A phenylalanine set in a loop among acidic residues is the most distinctive feature of this site on YajD, a putative HNH nuclease from Bacillota. The binder is a nanobody. No experiment stands behind the structures or binding outcomes described here; all are predictions.

Target sequence: MTTEEIRLLIANGRIDKFYNRGAWRRKSKQILKRDNNECQIHKRRGKYARARNVHHIKELKDFPEFAYDDENLEAVCIQCHNKLHPEKLERLMKKEKKFINEERW

Starting nanobody: QVQLVESGGGLVQAGGSLRLSCAASGFTSSIRFTYWYRQAPGKEREWVAAITGSGRSTRYADSVKGRFTISRDNAKNTVYLQMNSLKPEDTAVYYCNVFVVPQYRDSKDYWGQGTQVTVSA

In silico complex, binder last:
């Protein structure tokens, strides 16, 4: 997916379509293998958690040019992934939910 | 101690060129990204260009594409911004920003103090 295509998805509020593409799924598998299926956020804190997802260190909406750059990607566990994607948590909780302020730092 | 030292700013006529440098020292962790930002008087700081730590990927704001080139000399741990075909609209304080991912701490940004670029008509 080109940078211009990603910008169009961002403008239309459809970033979900980027994450569903085969190119992203292939890249995510490469990064999970590179990172030995370890959550890199936990690893930096001297802890272990199994990584299940890959996240953009610099957000896709701000740096679509870095979308597939290995240096902009790292493996993360589900807990860290949900913390990094509050929009997803907000949608899951739209039925009766606010962000938890104690998670601010 | 960690330092970012920007240099290369100055006064130049429209159509001219300048080369900015951002020299990094004292970092014990790999620099993952280096950025140039600029801020004109009365305006918000805006991103200009970015380069990865390896130099493999670069990105530019639309307003500078084709005129500015970001590059890296890993032996000197220095990032450059070559600015060609300068316009008065490029007048700003230019800031270097580095993003590091330490081995045992959360990631962090570091900022330089800025270097003034003034482009006269």
């Amino acid at each position: 997916m080109t940078t211009e295509e990603i910008r169009l998805l961002i403008a239309n509020g459809r970033i979900d379509k980027f994450y569903n593409r085969g190119a992203w799924r292939r890249k995510s598998k490469q990064i999970l293998k590179r990172d030995n299926n370890e959550c890199q956020i936990h690893k930096r804190r001297g802890k272990y958690a199994r990584a299940r997802n890959v996240h953009h260190i610099k957000e896709l909406k701000d740096f679509p040019e870095f979308a597939y750059d290995d240096e902009n990607l790292e493996a993360v566990c589900i807990q860290c992934h949900n913390k990094l994607h509050p929009e997803k948590l907000e949608r899951l909780m739209k039925k009766e939910k606010k962000f938890i302020n104690e998670e601010r730092w | 101690q960690v330092q970012l030292v920007e240099s290369g700013g100055g006064l130049v006529q429209a159509g001219g060129s300048l080369r900015l440098s951002c020299a990094a020292s004292g970092f014990t962790s790999s620099i993952r990204f280096t950025y140039w930002y600029r801020q004109a008087p009365g305006k918000e700081r805006e991103w200009v260009a970015a380069i990865t730590g390896s130099g493999r990927s670069t990105r530019y704001a639309d307003s500078v594409k084709g005129r500015f080139t970001i590059s890296r000399d890993n032996a000197k741990n220095t990032v450059y911004l070559q600015m060609n075909s300068l316009k008065p609209e490029d007048t700003a304080v230019y800031y270097c920003n580095v993003f590091v991912v330490p081995q045992y701490r959360d990631s962090k940004d570091y900022w330089g103090q800025g270097t003034q670029v003034t482009v006269s008509a």

Numbering runs sequentially along each chain, without an antibody scheme, which makes that phenylalanine the target's F66. The starting nanobody is the first running best, though it cannot be placed on the target with confidence.

The predicted interface for V101P is likely worse than that of the running best. Proline restricts the CDR3 backbone and removes an amide hydrogen. Neither design has a dependable placement, so contacts cannot explain the loss, and valine stays.

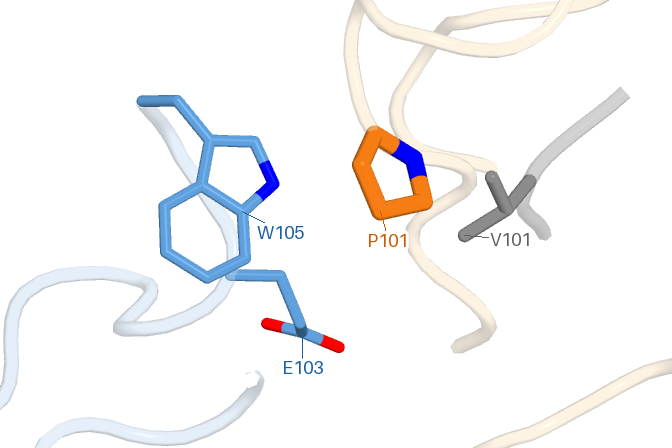
V101P near target E103 and W105, with the old binder laid onto the new pose, the old side chain gray, the new one orange and target residues blue. Only one of the repeated predictions is pictured each time, with dashes for its possible hydrogen bonds; only those that persist from model to model count as bonds in the text.

The R32L+T52R variant's predicted engagement with the target likely fades. CDR1 trades a positive charge for a hydrophobic side chain, while a small CDR2 hydroxyl residue becomes a long cation. The pose remains uncertain, and both replacements are dropped.

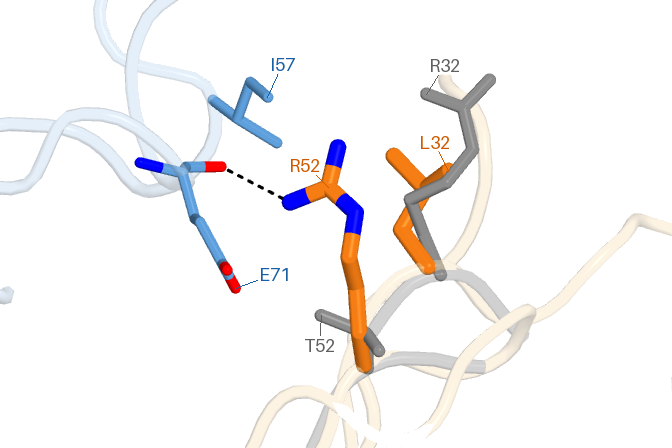
T52R and R32L with target I57 and E71, the old binder overlaid on the new pose.

T52Q+F99Y on the binder: predicted binding is down against the running best. Glutamine lengthens the polar side chain in CDR2, and tyrosine adds a hydroxyl to a CDR3 ring. There are no reliable contacts to interpret, and neither is kept.

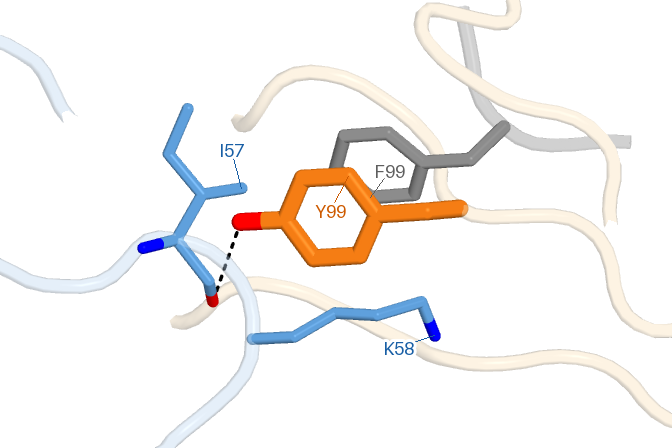
F99Y beside target I57 and K58.

For T52E+R105E, the modelled interface is likely poorer than the running best's. The pair puts acids into CDR2 and CDR3. Extra negative charge could be unwelcome near an acidic target loop, but without a settled pose that is conjecture. The starting sequence stands.

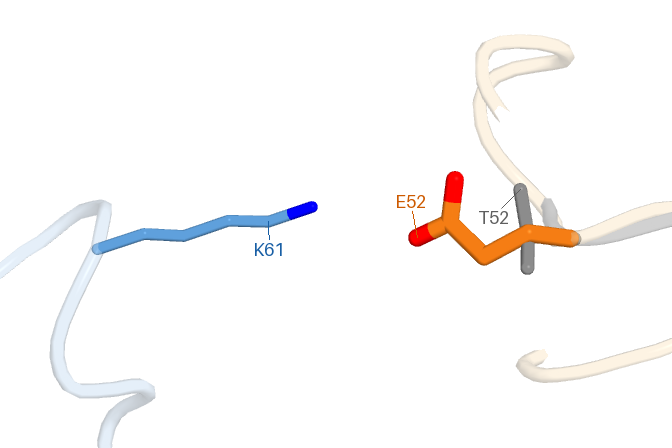
T52E near target K61, with the old binder superposed on the new pose.

With G53L+S57Y, computed engagement likely weakens. Both replacements add bulk to CDR2, and losing glycine also narrows the backbone conformations available there. The placement is too uncertain to show whether either effect matters, and the pair is discarded.

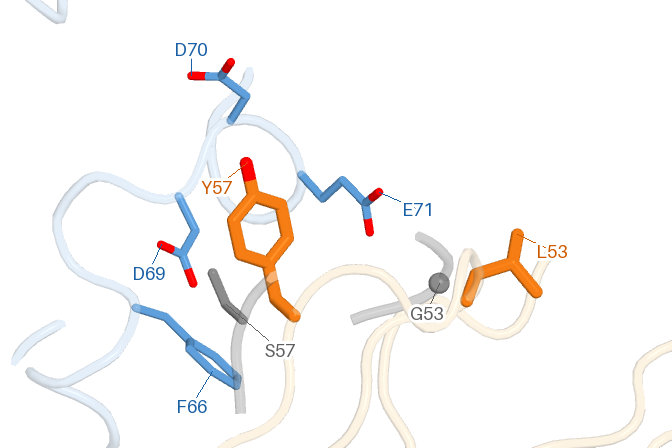
S57Y and G53L with target F66, D69, D70 and E71.

F33K+S54G+R56S lowers predicted binding relative to the running best. A CDR1 aromatic ring becomes a lysine, while CDR2 gains a flexible glycine and loses an arginine. No trustworthy pose connects these changes to the result, and none carries forward.

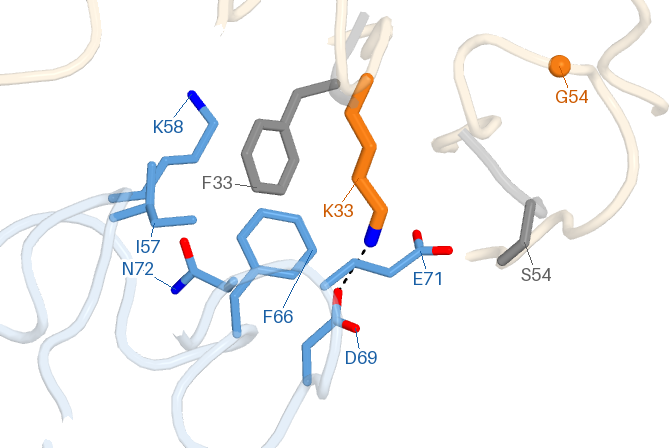
F33K and S54G among target I57, K58, F66, D69, E71 and N72.

The interface computed for Y35R+S57R+R59N likely falls short of the running best's. Arginines enter CDR1 and CDR2, and an existing CDR2 arginine becomes a short, neutral amide. The binder still has no clear position on the target, so the cause is open. All three are dropped.

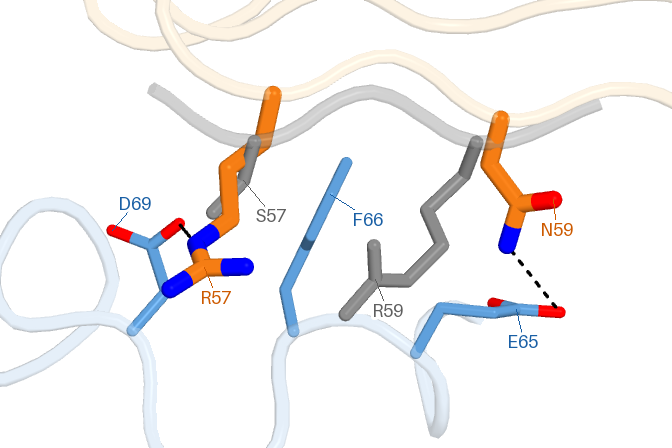
R59N and S57R beside target E65, F66 and D69.

The S54E+R59P+D109G variant's predicted engagement likely remains steady. CDR2 gains an acid and trades arginine for proline, while CDR3 loses an acid. A tie between two poorly placed designs says little about what these positions tolerate in a formed interface. The running best is unchanged.

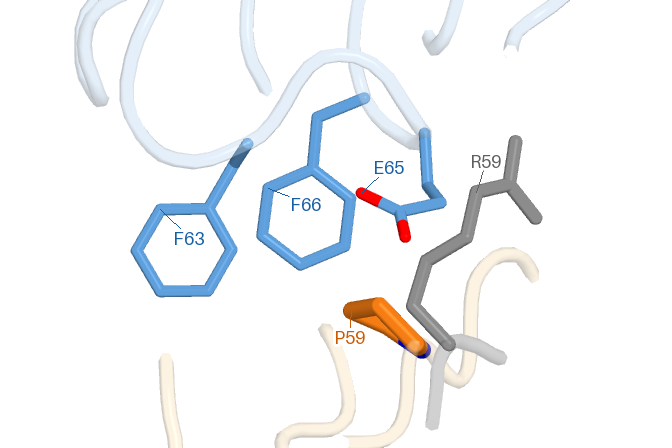
R59P with target F63, E65 and F66.

S54T+S57R+D106S on the binder: expected binding is down from the running best. The variant enlarges two CDR2 side chains and removes a CDR3 carboxylate, making the binder more positive. No credible pose emerges to explain the decline, and the variant is set aside.

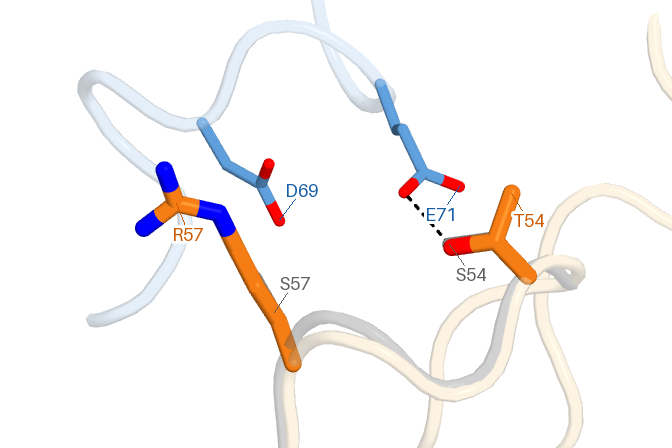
S57R and S54T near target D69 and E71, the old binder laid onto the new pose.

The predicted interface for S57K is likely on a par with the running best's. A positive charge at this CDR2 position, introduced alone, makes no evident difference and leaves the placement unresolved. Serine stays.

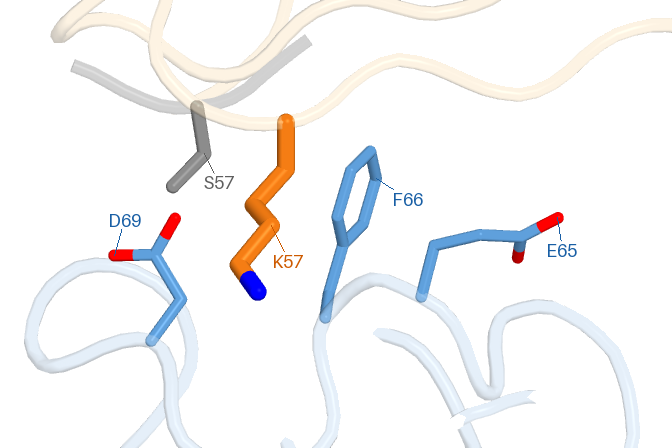
S57K beside target E65, F66 and D69.

Modelled engagement for R32W+A50Q likely diminishes. A large indole takes the place of the CDR1 arginine, and a CDR2 methyl group grows into a polar amide side chain. Contacts are again too uncertain to give a reason, and the starting nanobody remains the running best.

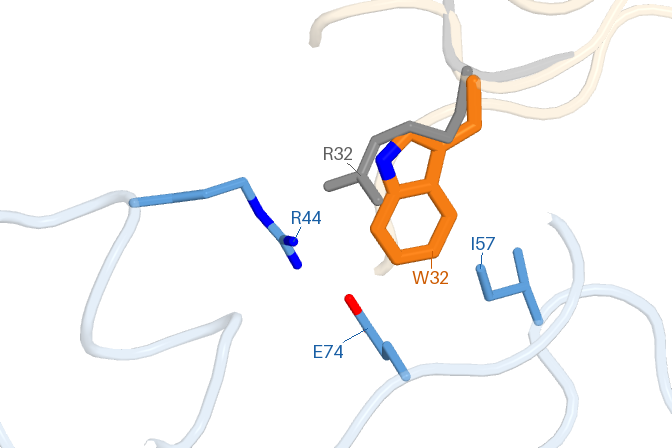
R32W with target R44, I57 and E74, the old binder overlaid on the new pose.

Y104I raises predicted binding over the running best. The nanobody now takes a definite position, with I104 in CDR3 resting against R45 in a target helix. Arginine has an aliphatic stem beneath its charged tip, and a compact, branched hydrophobe plausibly fits against it better than tyrosine does. That is an inference, since the tyrosine has no reliable contacts for comparison. Y104I becomes the running best.

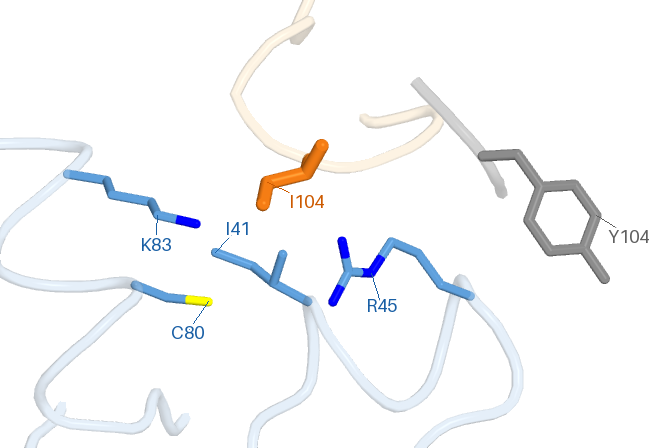
Y104I among target I41, R45, C80 and K83, with the old binder superposed on the new pose.

The modelled interface for Y35T+Q103R is likely far better than that of the running best. In CDR1, Y35 lies against target K58 and F63, whereas the smaller threonine hardly reaches them. In CDR3, Q103 only grazes target R44, whereas arginine lies along it and makes a backbone hydrogen bond to target R45.

Neighbouring residues adjust too. Binder I104 adds its own backbone hydrogen bond to target R45, and binder F33 leaves target F66 for F63 and E71. Removing the tyrosine may make room for F33 while CDR3 settles against the helix, but the two replacements arrive together and neither can take the credit alone. Both carry forward.

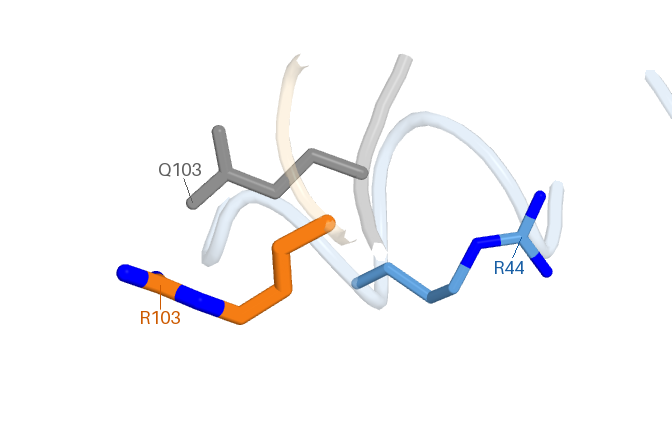
Q103R beside target R44.

The F99Y variant's predicted engagement likely fades sharply. Either ring at this CDR3 position sits against target I57 and K58, but the surroundings change. Binder F33 moves from target F63 and E71 to I57 and F66, and framework W47 loses its contact with target E65. A new hydrogen bond from binder R32 to the backbone of target E71 does not make up the difference.

The only chemical change is one hydroxyl. A reasonable inference is that this spot has little room or no good partner for it, and that accommodating it disturbs the wider interface. Phenylalanine stays.

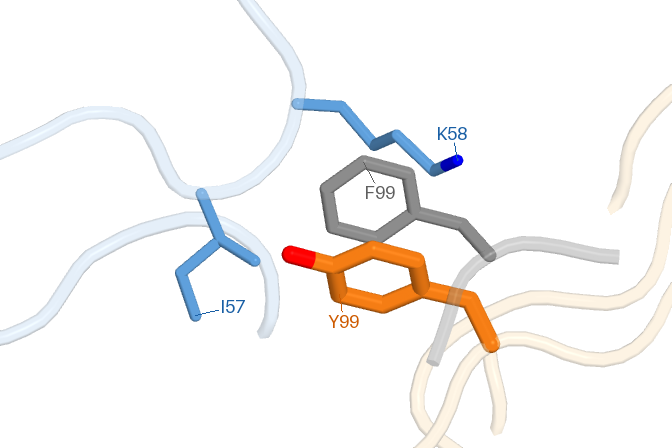
F99Y with target I57 and K58.

R59K+R103K+R105E on the binder: predicted binding is up against the running best. In CDR2, R59 hydrogen-bonds to the backbone of target E65, leans on F66 and forms a salt bridge with D69. Lysine gives up the hydrogen bond, keeps the salt bridge and lies against all three residues. A flexible hydrocarbon stem with a positive tip seems well suited to an aromatic ring flanked by acids.

In CDR3, K103 keeps the backbone hydrogen bond to target R45 but no longer rests on R44. Binder R105 only brushes target R45, and the glutamate replacing it has no lasting contact, though it may ease repulsion near those target arginines. The separate contributions are unresolved, and all three replacements join the running best.

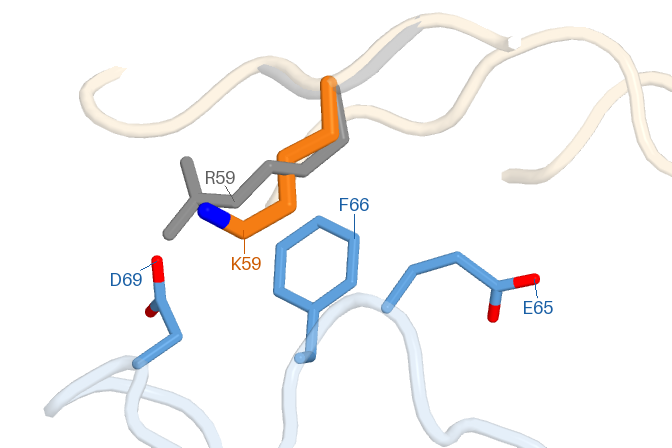
R59K beside target E65, F66 and D69, the old binder laid onto the new pose.

The computed interface for T52V+K103F is likely worse than the running best's. Valine is close to threonine in shape and preserves the CDR2 contacts with target F66 and E71, but it cannot hydrogen-bond to E71. Binder S54 loses its bond to that glutamate as well. In CDR3, F103 retains the backbone bond to target R45 and adds contact with R44, while binder R32 meets target I57. The lost polar bonds plausibly outweigh the added packing, although neither replacement is tested alone. Both are dropped.

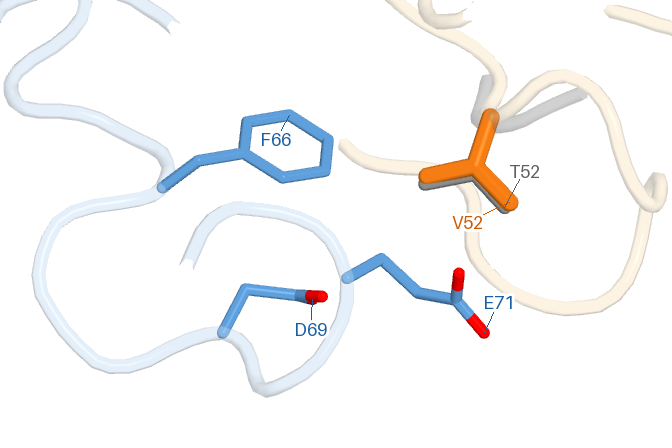
T52V with target F66, D69 and E71.

With A50N+F99M, predicted engagement likely falls steeply. Asparagine in CDR2 touches target F63 and F66 as alanine does, but brings a larger, polar group to those rings. Methionine in CDR3 scarcely reaches target I57 and K58, where phenylalanine sits closely.

The pose shifts. Binder F33 again exchanges target F63 and E71 for I57 and F66, binder W47 parts from target E65, and binder R32 gains a salt bridge with target E74. The resemblance to F99Y suggests that disturbing position 99 contributes, though crowding at position 50 may also matter. The running best is retained.

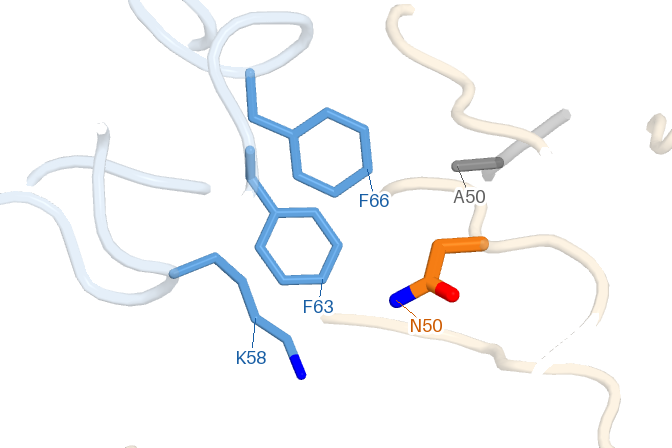
A50N among target K58, F63 and F66.

The best design overall is Y35T+R59K+Q103K+Y104I+R105E. It has a confidently modelled interface and is predicted to bind far better than the starting nanobody.

Final sequence: QVQLVESGGGLVQAGGSLRLSCAASGFTSSIRFTTWYRQAPGKEREWVAAITGSGRSTKYADSVKGRFTISRDNAKNTVYLQMNSLKPEDTAVYYCNVFVVPKIEDSKDYWGQGTQVTVSA

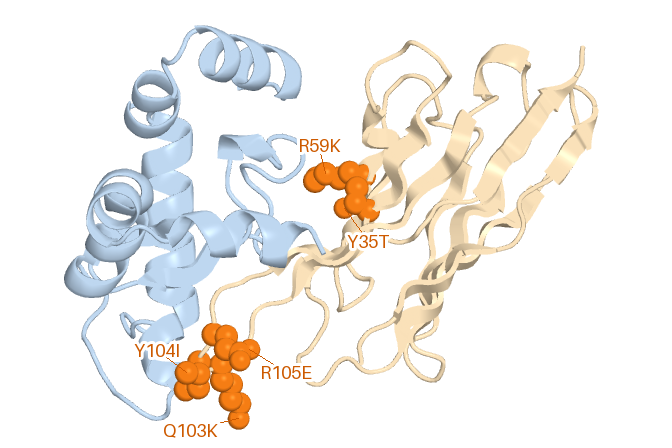
The whole final complex, with the target pale blue, the binder pale orange and the side chains that differ from the start as orange spheres.

The predictions favor a binder that covers the target's hydrophobic loop residues and supplies partners for the charges around them. Binder F99 rests on target I57 and K58, binder F33 on target K58, F63, E71 and N72, and the small binder A50 on target F63 and F66. Target K58 also receives a hydrogen bond from binder N97 and a salt bridge from binder D109.

Along the acidic stretch, the models favor small hydroxyl residues and cations in CDR2. Binder T52, S54 and R56 engage target E71, binder S57 and K59 engage target D69, and framework W47 lies against target E65. At the helix, they favor isoleucine at binder position 104 and backbone hydrogen bonds from positions 103 and 104 to target R45. Lysine or arginine at 103, threonine at 35 and glutamate at 105 accompany predicted gains, though only in combinations.

The clearest change to avoid is tyrosine in place of F99. Methionine there, larger polar residues at 50 and the loss of threonine at 52 also look unfavorable, with the caution that each appears only alongside other replacements. In these predictions, a new hydrogen bond or salt bridge from binder R32 does not compensate for disturbed aromatic packing.